The target is a bacterial Fe2OG dioxygenase domain-containing protein.

Target sequence: MSLSPVRAWFPTQIYCTPLQTRGLDRLNAELATECRQLRDYDDEGRRWSVKNYPGGYTSYASMNTLHTFSSSFGDLERKLTRHVRAYAKILDMDLRGREIRMSDCWVNIMPENTAHSMHLHPNSFISGTYYVATPAGCPGLKFEDPRLASLMAAPPKLSAARDANRLYTTYPAQAGNVILFESWLRHEVAQNRTSEERISISFNYTWS

Starting nanobody, numbered sequentially rather than by an antibody scheme: EVQLVESGGGLVQAGGSLRLSCVASGISASKIYMAWYRQPPGNERDWVATILGDFKKYADSVKGRFTVSRDNAKNTLYLQMNSLEPEDTATYYCWDPRRKIWGQGTLVTVSS

The two are predicted to dock like this:
């Protein structure tokens, strides 16, 4: 057996795949139209965004159950739930006969010069994002090593460190893709330096 | 506190019409982001229609037959249902997505 003296344990596992094999363009066109219409009419969400998401729009504090709002968001919720069940199975989660349910579903619209700071989701177990519109060069989703706070005495990584040893990794934002991660995983979106809007739909799942 | 109360349900012949009302208390109807749902007997709740400002959207099964509207003076949201079919038989609910509040529901029965 020609094994390295090192074995990798406790992987952080991130799920990323297209939502479905066909019909993404039509679904995304419907979702993009609805997301922009929601922004235009959501006075409360726009006011909250001025303070909490400068330059951008999010329905996080105003319209955060969008899976119950329209048939397009309802279709998305059903499809996302299949992916979440698959992800929970890949992670060997024992749900003890309890239901997996989407608890929150909201829109983010990021025009030029908007960003979303590093955060996590403390009241759920699986979180994710579906990408509706992703202009070329728009920022991806950047994840942080969950052990970072425990590494205070460790030397820095080499600039040429392998991806598996880096403290951060970024998944590209591609329209039609789902990204799922466990809700304790810290993430951010860097500044959108493109002149077009990045549109995503974020969500949380609970098990109870 | 904030409450939503539906009314206007009843028994109606196929091809007939009904207007459902959802009276909001504890908030101004001018700020209500509202959806209508229905629950057919023995089935899950299905989305019917949404109103947000002037934005209105309808399920394919009710397009052209149902209309949502708002009367701010009466703090009331409406669902006008025309050309009713037996498949429209359900308990109808109004839903405030922002406050996560359901109404109590009003039963609509469409006989053939």

All structures and binding outcomes here come from computational prediction, and none is measured.

The first design combines L52->G in the binder's CDR2 with R98->E in CDR3, and its predicted binding trails far behind that of the starting nanobody. Originally, L52 rests against the target's Y41 and F69, while R98 lies against target E44 and S62 and forms a salt bridge with E44. The variant cannot be placed reliably on the target. Glycine removes a hydrophobic side chain and glutamate puts like charges together, so either could be responsible.

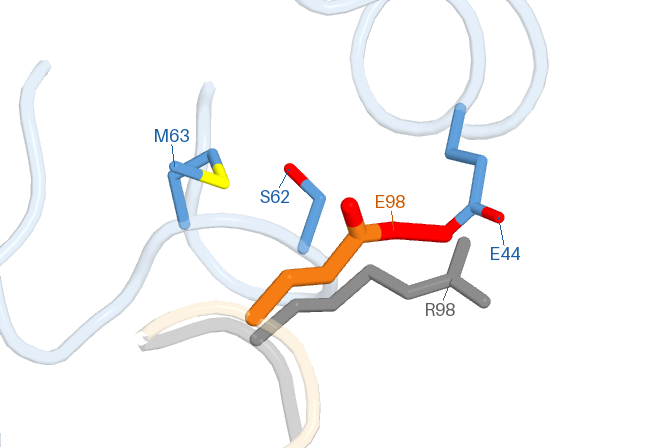
The R98->E change, with the old side chain in gray, the new one in orange, and target residues E44, S62 and M63 in blue. Only one of the repeated predictions is pictured each time, with dashes for its possible hydrogen bonds; the discussion ignores those that don't recur across predictions.

When Y33->V is introduced into CDR1 of the starting nanobody, predicted binding holds about steady. Valine keeps the tyrosine's contact with target M63, which suggests that a smaller hydrophobic group suffices in this setting. Elsewhere, binder K57 and R98 gain hydrogen bonds without a clear benefit, and the change is not carried forward.

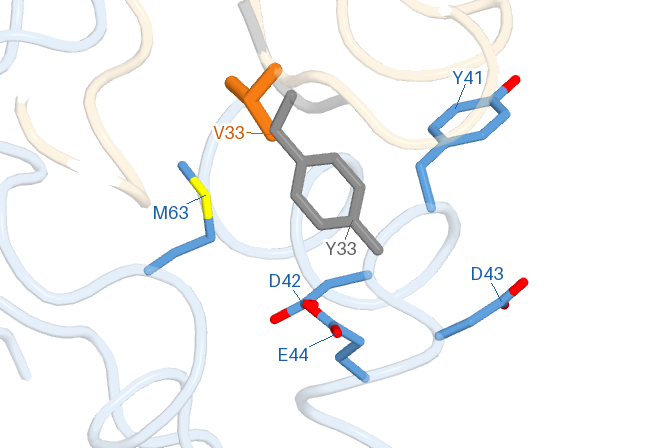
Y33->V beside target residues Y41, D42, D43, E44 and M63.

Against the starting nanobody, the P97->I variant wins on predicted affinity. The proline, in CDR3, touches target M63 and makes a backbone hydrogen bond to T65. Isoleucine keeps both interactions and also leans on the target's T65 and F69, while neighbouring binder R98 gains a hydrogen bond to the backbone of target S62. The branched side chain probably covers more of this largely nonpolar patch. This becomes the best design so far.

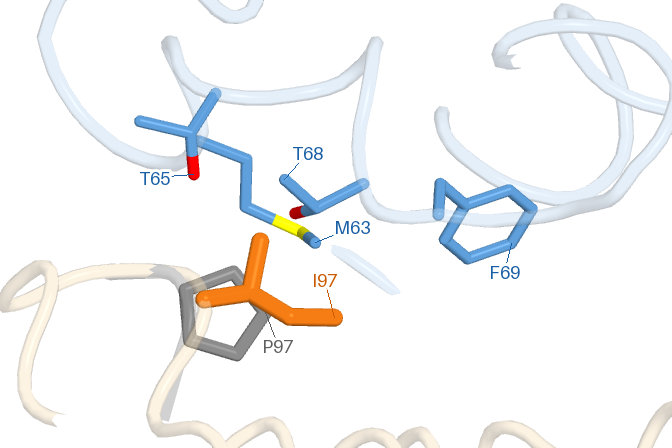
P97->I with target residues M63, T65, T68 and F69.

With L52->I and R98->Y added together, the modelled grip on the target loosens sharply. In the best design so far, binder L52 sits against target L38, Y41 and F69, and R98 engages target E44 and S62. The variant has no dependable bound structure to inspect. Isoleucine preserves hydrophobic character whereas tyrosine gives up a positive charge, but this design alone cannot separate their effects.

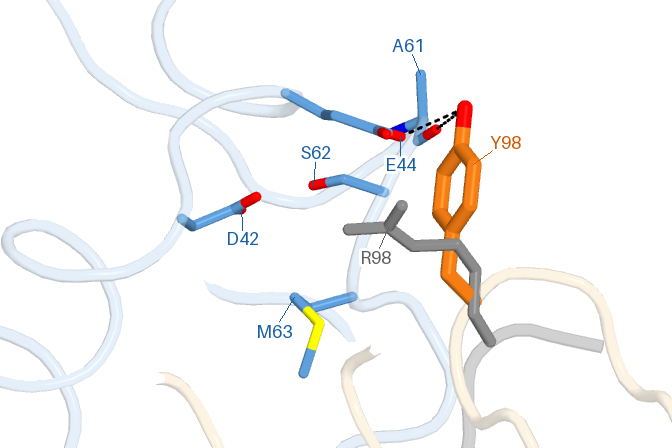
R98->Y with target residues D42, E44, A61, S62 and M63.

Introducing L52->R is expected to lower binding greatly relative to the best design so far. The leucine's contacts with target L38, Y41 and F69 give way to an uncertain docking. A long, charged side chain is probably costly to bury among these aliphatic and aromatic groups.

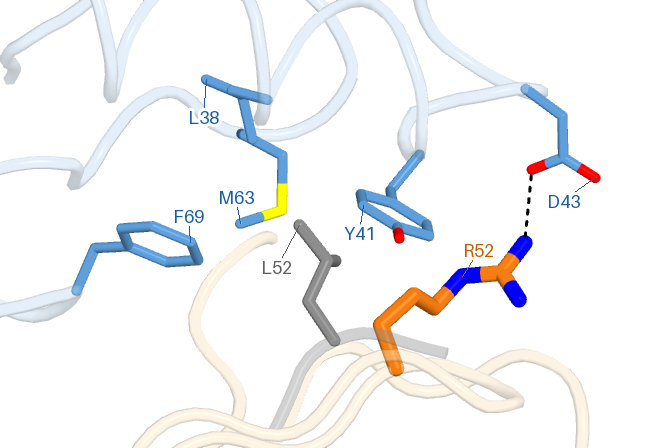
L52->R among target residues L38, Y41, D43, M63 and F69.

Computed binding by the variant carrying Y33->L and I97->A falls far short of that of the best design so far. Both original residues touch target M63, and I97 also reaches T65 and F69. No convincing complex emerges after the changes. Alanine is probably too short to do the isoleucine's job, although the leucine may share the blame.

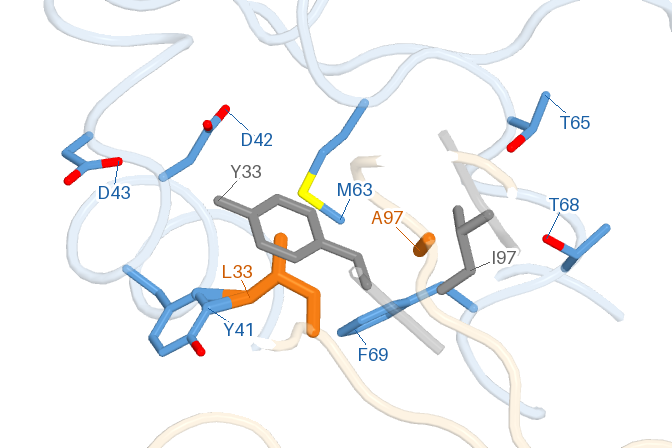
Y33->L and I97->A with target residues including Y41, M63, T65 and F69.

When L52->S goes into the best design so far, predicted binding declines steeply, and the nanobody finds no settled position. Serine is small and polar, so it presumably cannot replace the leucine's nonpolar surface against target L38, Y41 and F69.

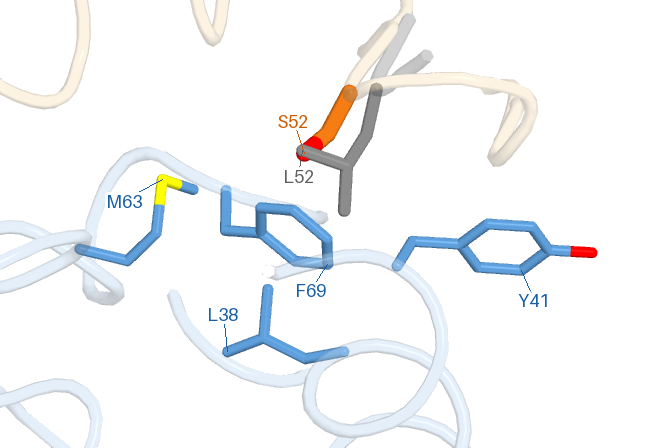
L52->S facing target residues L38, Y41, M63 and F69.

Against the best design so far, the F55->A variant loses on computed affinity. The phenylalanine, in the binder's CDR2, lies across target Q37 and Y41, a helical turn apart, and also meets F69. The alanine variant's placement is uncertain, but a methyl group is unlikely to span the surface that the ring covers.

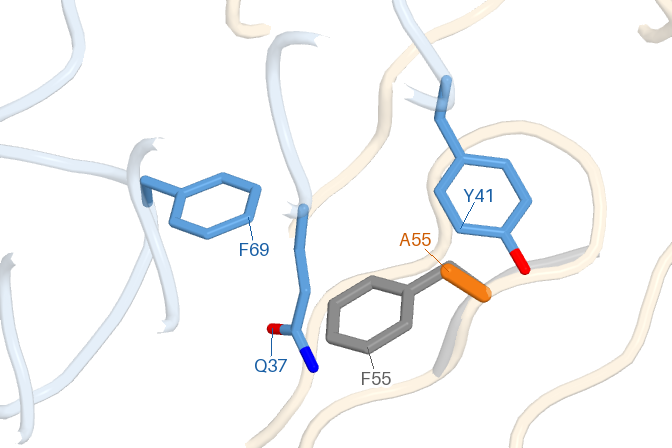
F55->A, laid onto the earlier design's pose, with target residues Q37, Y41 and F69.

The predicted grip of the variant pairing K57->R with R98->M is much looser than that of the best design so far. Binder K57, in CDR2, contacts target E34 and S70 and forms a salt bridge with E34, much as R98 does with E44. Arginine retains the charge at 57, while methionine removes it at 98. That makes the methionine a plausible suspect, but with paired changes and no trustworthy complex, the cause stays open.

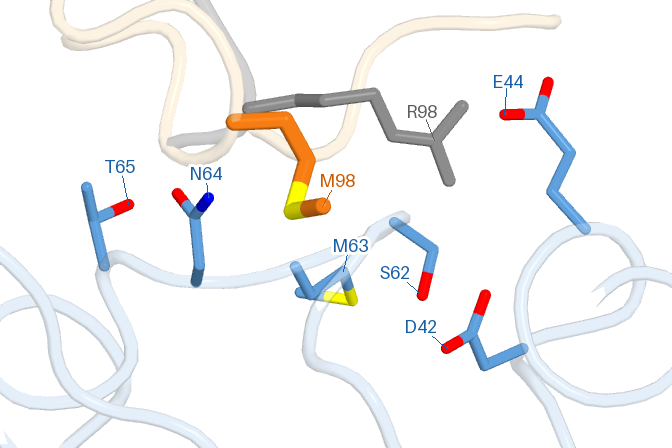
R98->M, laid onto the earlier design's pose, with target residues including E44, S62 and M63.

Introducing L52->I by itself is predicted to raise binding greatly. Isoleucine stays against target Y41 and F69 but drops the leucine's contact with L38. Elsewhere, binder Y33 gains a hydrogen bond to target D42, and R98 loses its salt bridge with E44. These contacts do not readily explain so large a gain, though branching closer to the backbone may seat the loop differently. The variant, carrying I52 and I97, becomes the best design so far.

It differs from the earlier L52->I and R98->Y design only at position 98, so that loss now points to the tyrosine. Since the salt bridge is absent here too, arginine probably offers something beyond that particular ion pair.

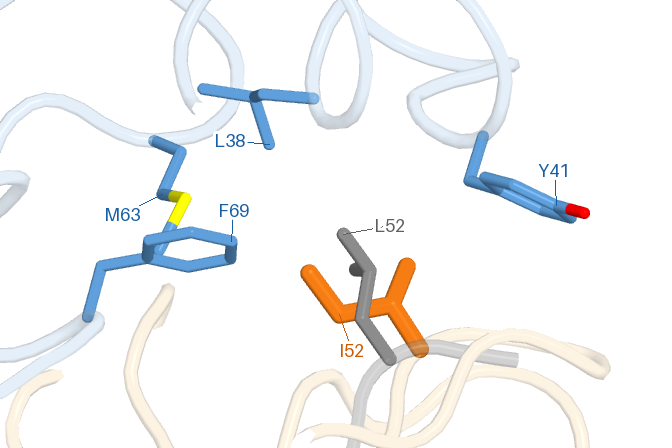
L52->I with target residues L38, Y41, M63 and F69.

Predicted binding by the variant with D54->E and K57->L, both in CDR2, surpasses that of the best design so far. The aspartate only grazes target Y41, whereas the longer glutamate lies against it. Leucine at 57 gives up the salt bridge to target E34 but remains in contact with E34 and S70, so a positive charge appears dispensable there.

The surrounding contacts shift as well. Target F69 loses its packing with binder T50, I52 and F55 and picks up I97 again, while F55 reaches target L38 and binder Y37 gains a hydrogen bond to target T68. Neither change can be credited alone, and both are carried forward in the new best design so far.

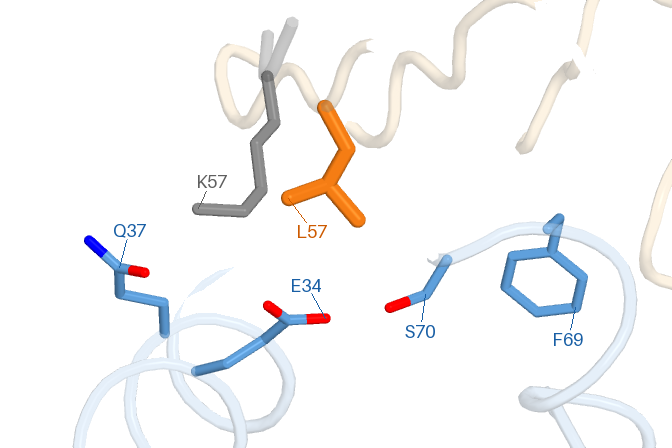
K57->L with target residues E34, Q37, F69 and S70.

When Y33->T and R98->L enter this design, modelled binding declines severely. By now binder Y33 is well engaged: it nestles against target D42, E44 and M63 and hydrogen bonds to D42 and to the backbone of D43 and E44. Binder R98 once more forms its salt bridge with E44. The variant yields no reliable complex, plausibly because threonine lacks the tyrosine's reach, because leucine offers this acidic stretch no polar partner, or both.

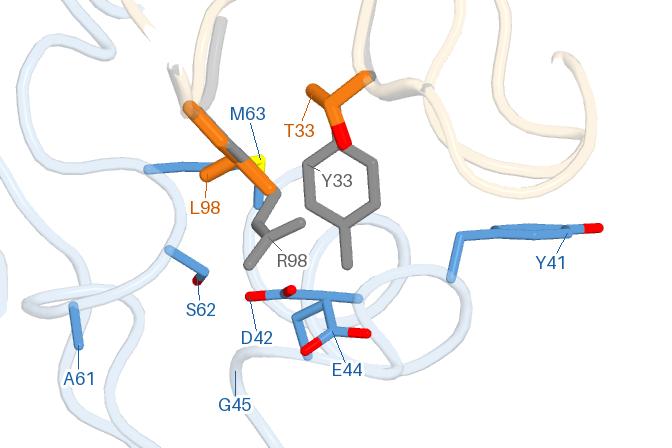
Y33->T and R98->L, laid onto the earlier design's pose, with target residues including D42, E44, S62 and M63.

Against the best design so far, the F55->W variant loses on predicted affinity. Tryptophan retains the phenylalanine's contacts with target Q37, L38 and Y41, extends to E34 and hydrogen bonds to Q37. However, binder E54 comes away from target Y41. The larger ring may disturb its neighbour's fit, although the contacts alone do not settle why its added interactions fail to pay.

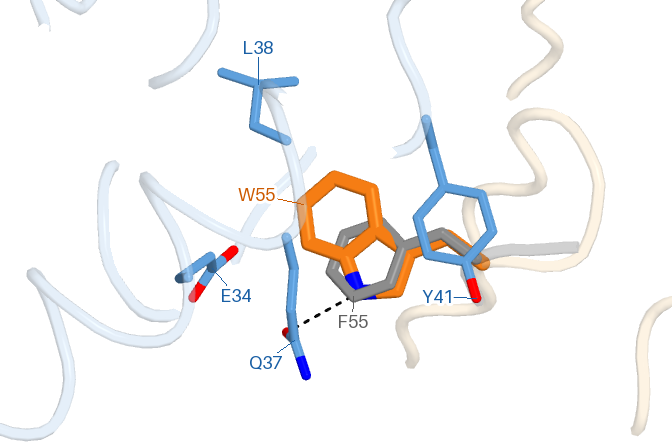
F55->W alongside target residues E34, Q37, L38 and Y41.

The computed grip of the Y33->R variant loosens drastically compared with the best design so far. Arginine might seem a natural partner for target D42, D43 and E44, yet no well-defined binding mode remains. The site appears to depend more on shape and hydrogen bond geometry, with a nonpolar surface against target M63, than on opposite charge.

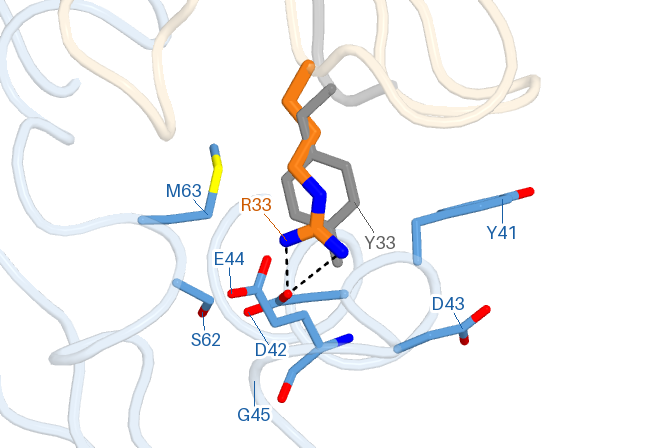
Y33->R with target residues including D42, D43, E44 and M63.

Introducing Y33->F with R98->F is expected to lower binding far below that of the best design so far. Phenylalanine at 33 keeps the ring but lacks the hydroxyl that can hydrogen bond around target D42, and at 98 it cannot form the salt bridge to E44. The complex is too uncertain to read new contacts from, and the loss cannot be assigned to either change alone.

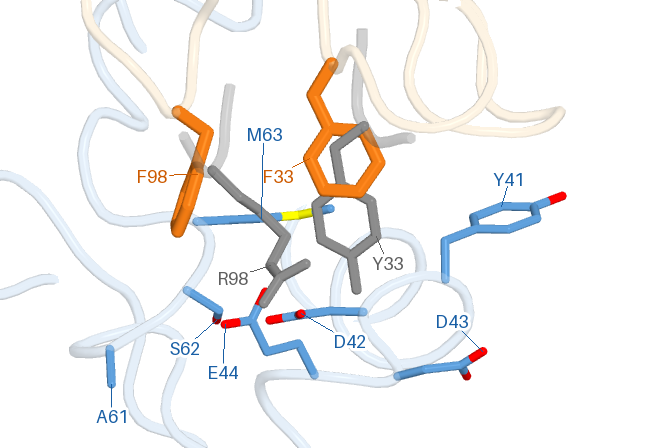
Y33->F and R98->F with target residues including D42, D43, E44, S62 and M63.

The best design overall carries L52->I, D54->E, K57->L and P97->I. It is predicted to bind far better than the starting nanobody, and its interface is modelled with confidence.

Final sequence: EVQLVESGGGLVQAGGSLRLSCVASGISASKIYMAWYRQPPGNERDWVATIIGEFKLYADSVKGRFTVSRDNAKNTLYLQMNSLEPEDTATYYCWDIRRKIWGQGTLVTVSS

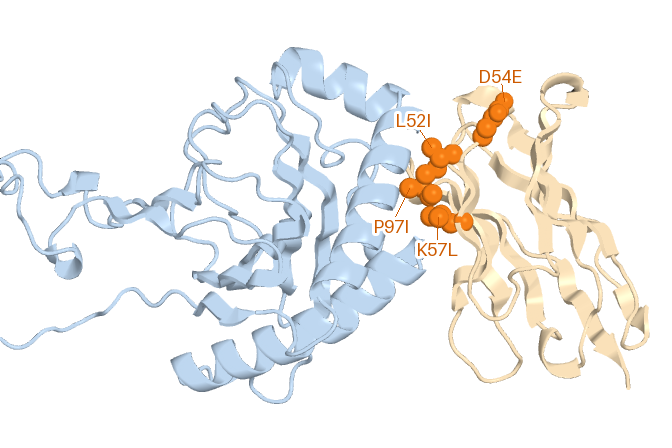
The whole final complex, with the target in pale blue, the binder in pale orange, and the side chains that differ from the start as orange spheres.

For this target, the predictions favor closely fitted hydrophobic side chains against the surface formed by its L38, Y41, M63 and F69. Binder position 52 does best with isoleucine, which ends up against Y41 and M63, and poorly with serine or arginine. Position 55 prefers phenylalanine to both the smaller alanine and the larger tryptophan, and position 97 prefers isoleucine, against F69, to proline. Glutamate at 54 and leucine at 57 are favored as a pair. Binder Y37, W47 and T50 hydrogen bond to the target backbone at T68 and F69, and look worth retaining, though no alternatives are tested.

At the target's acidic stretch from D42 to E44, the predictions favor keeping the binder's tyrosine at 33 and arginine at 98. Valine is tolerated at 33 in the starting nanobody, before the tyrosine's hydrogen bonds appear, but arginine there is best avoided. Every design that replaces R98 is predicted to bind far worse, although each carries another change and only the effect of tyrosine can be isolated. Throughout, the predictions appear to favor the fit of a side chain over added bulk or added charge.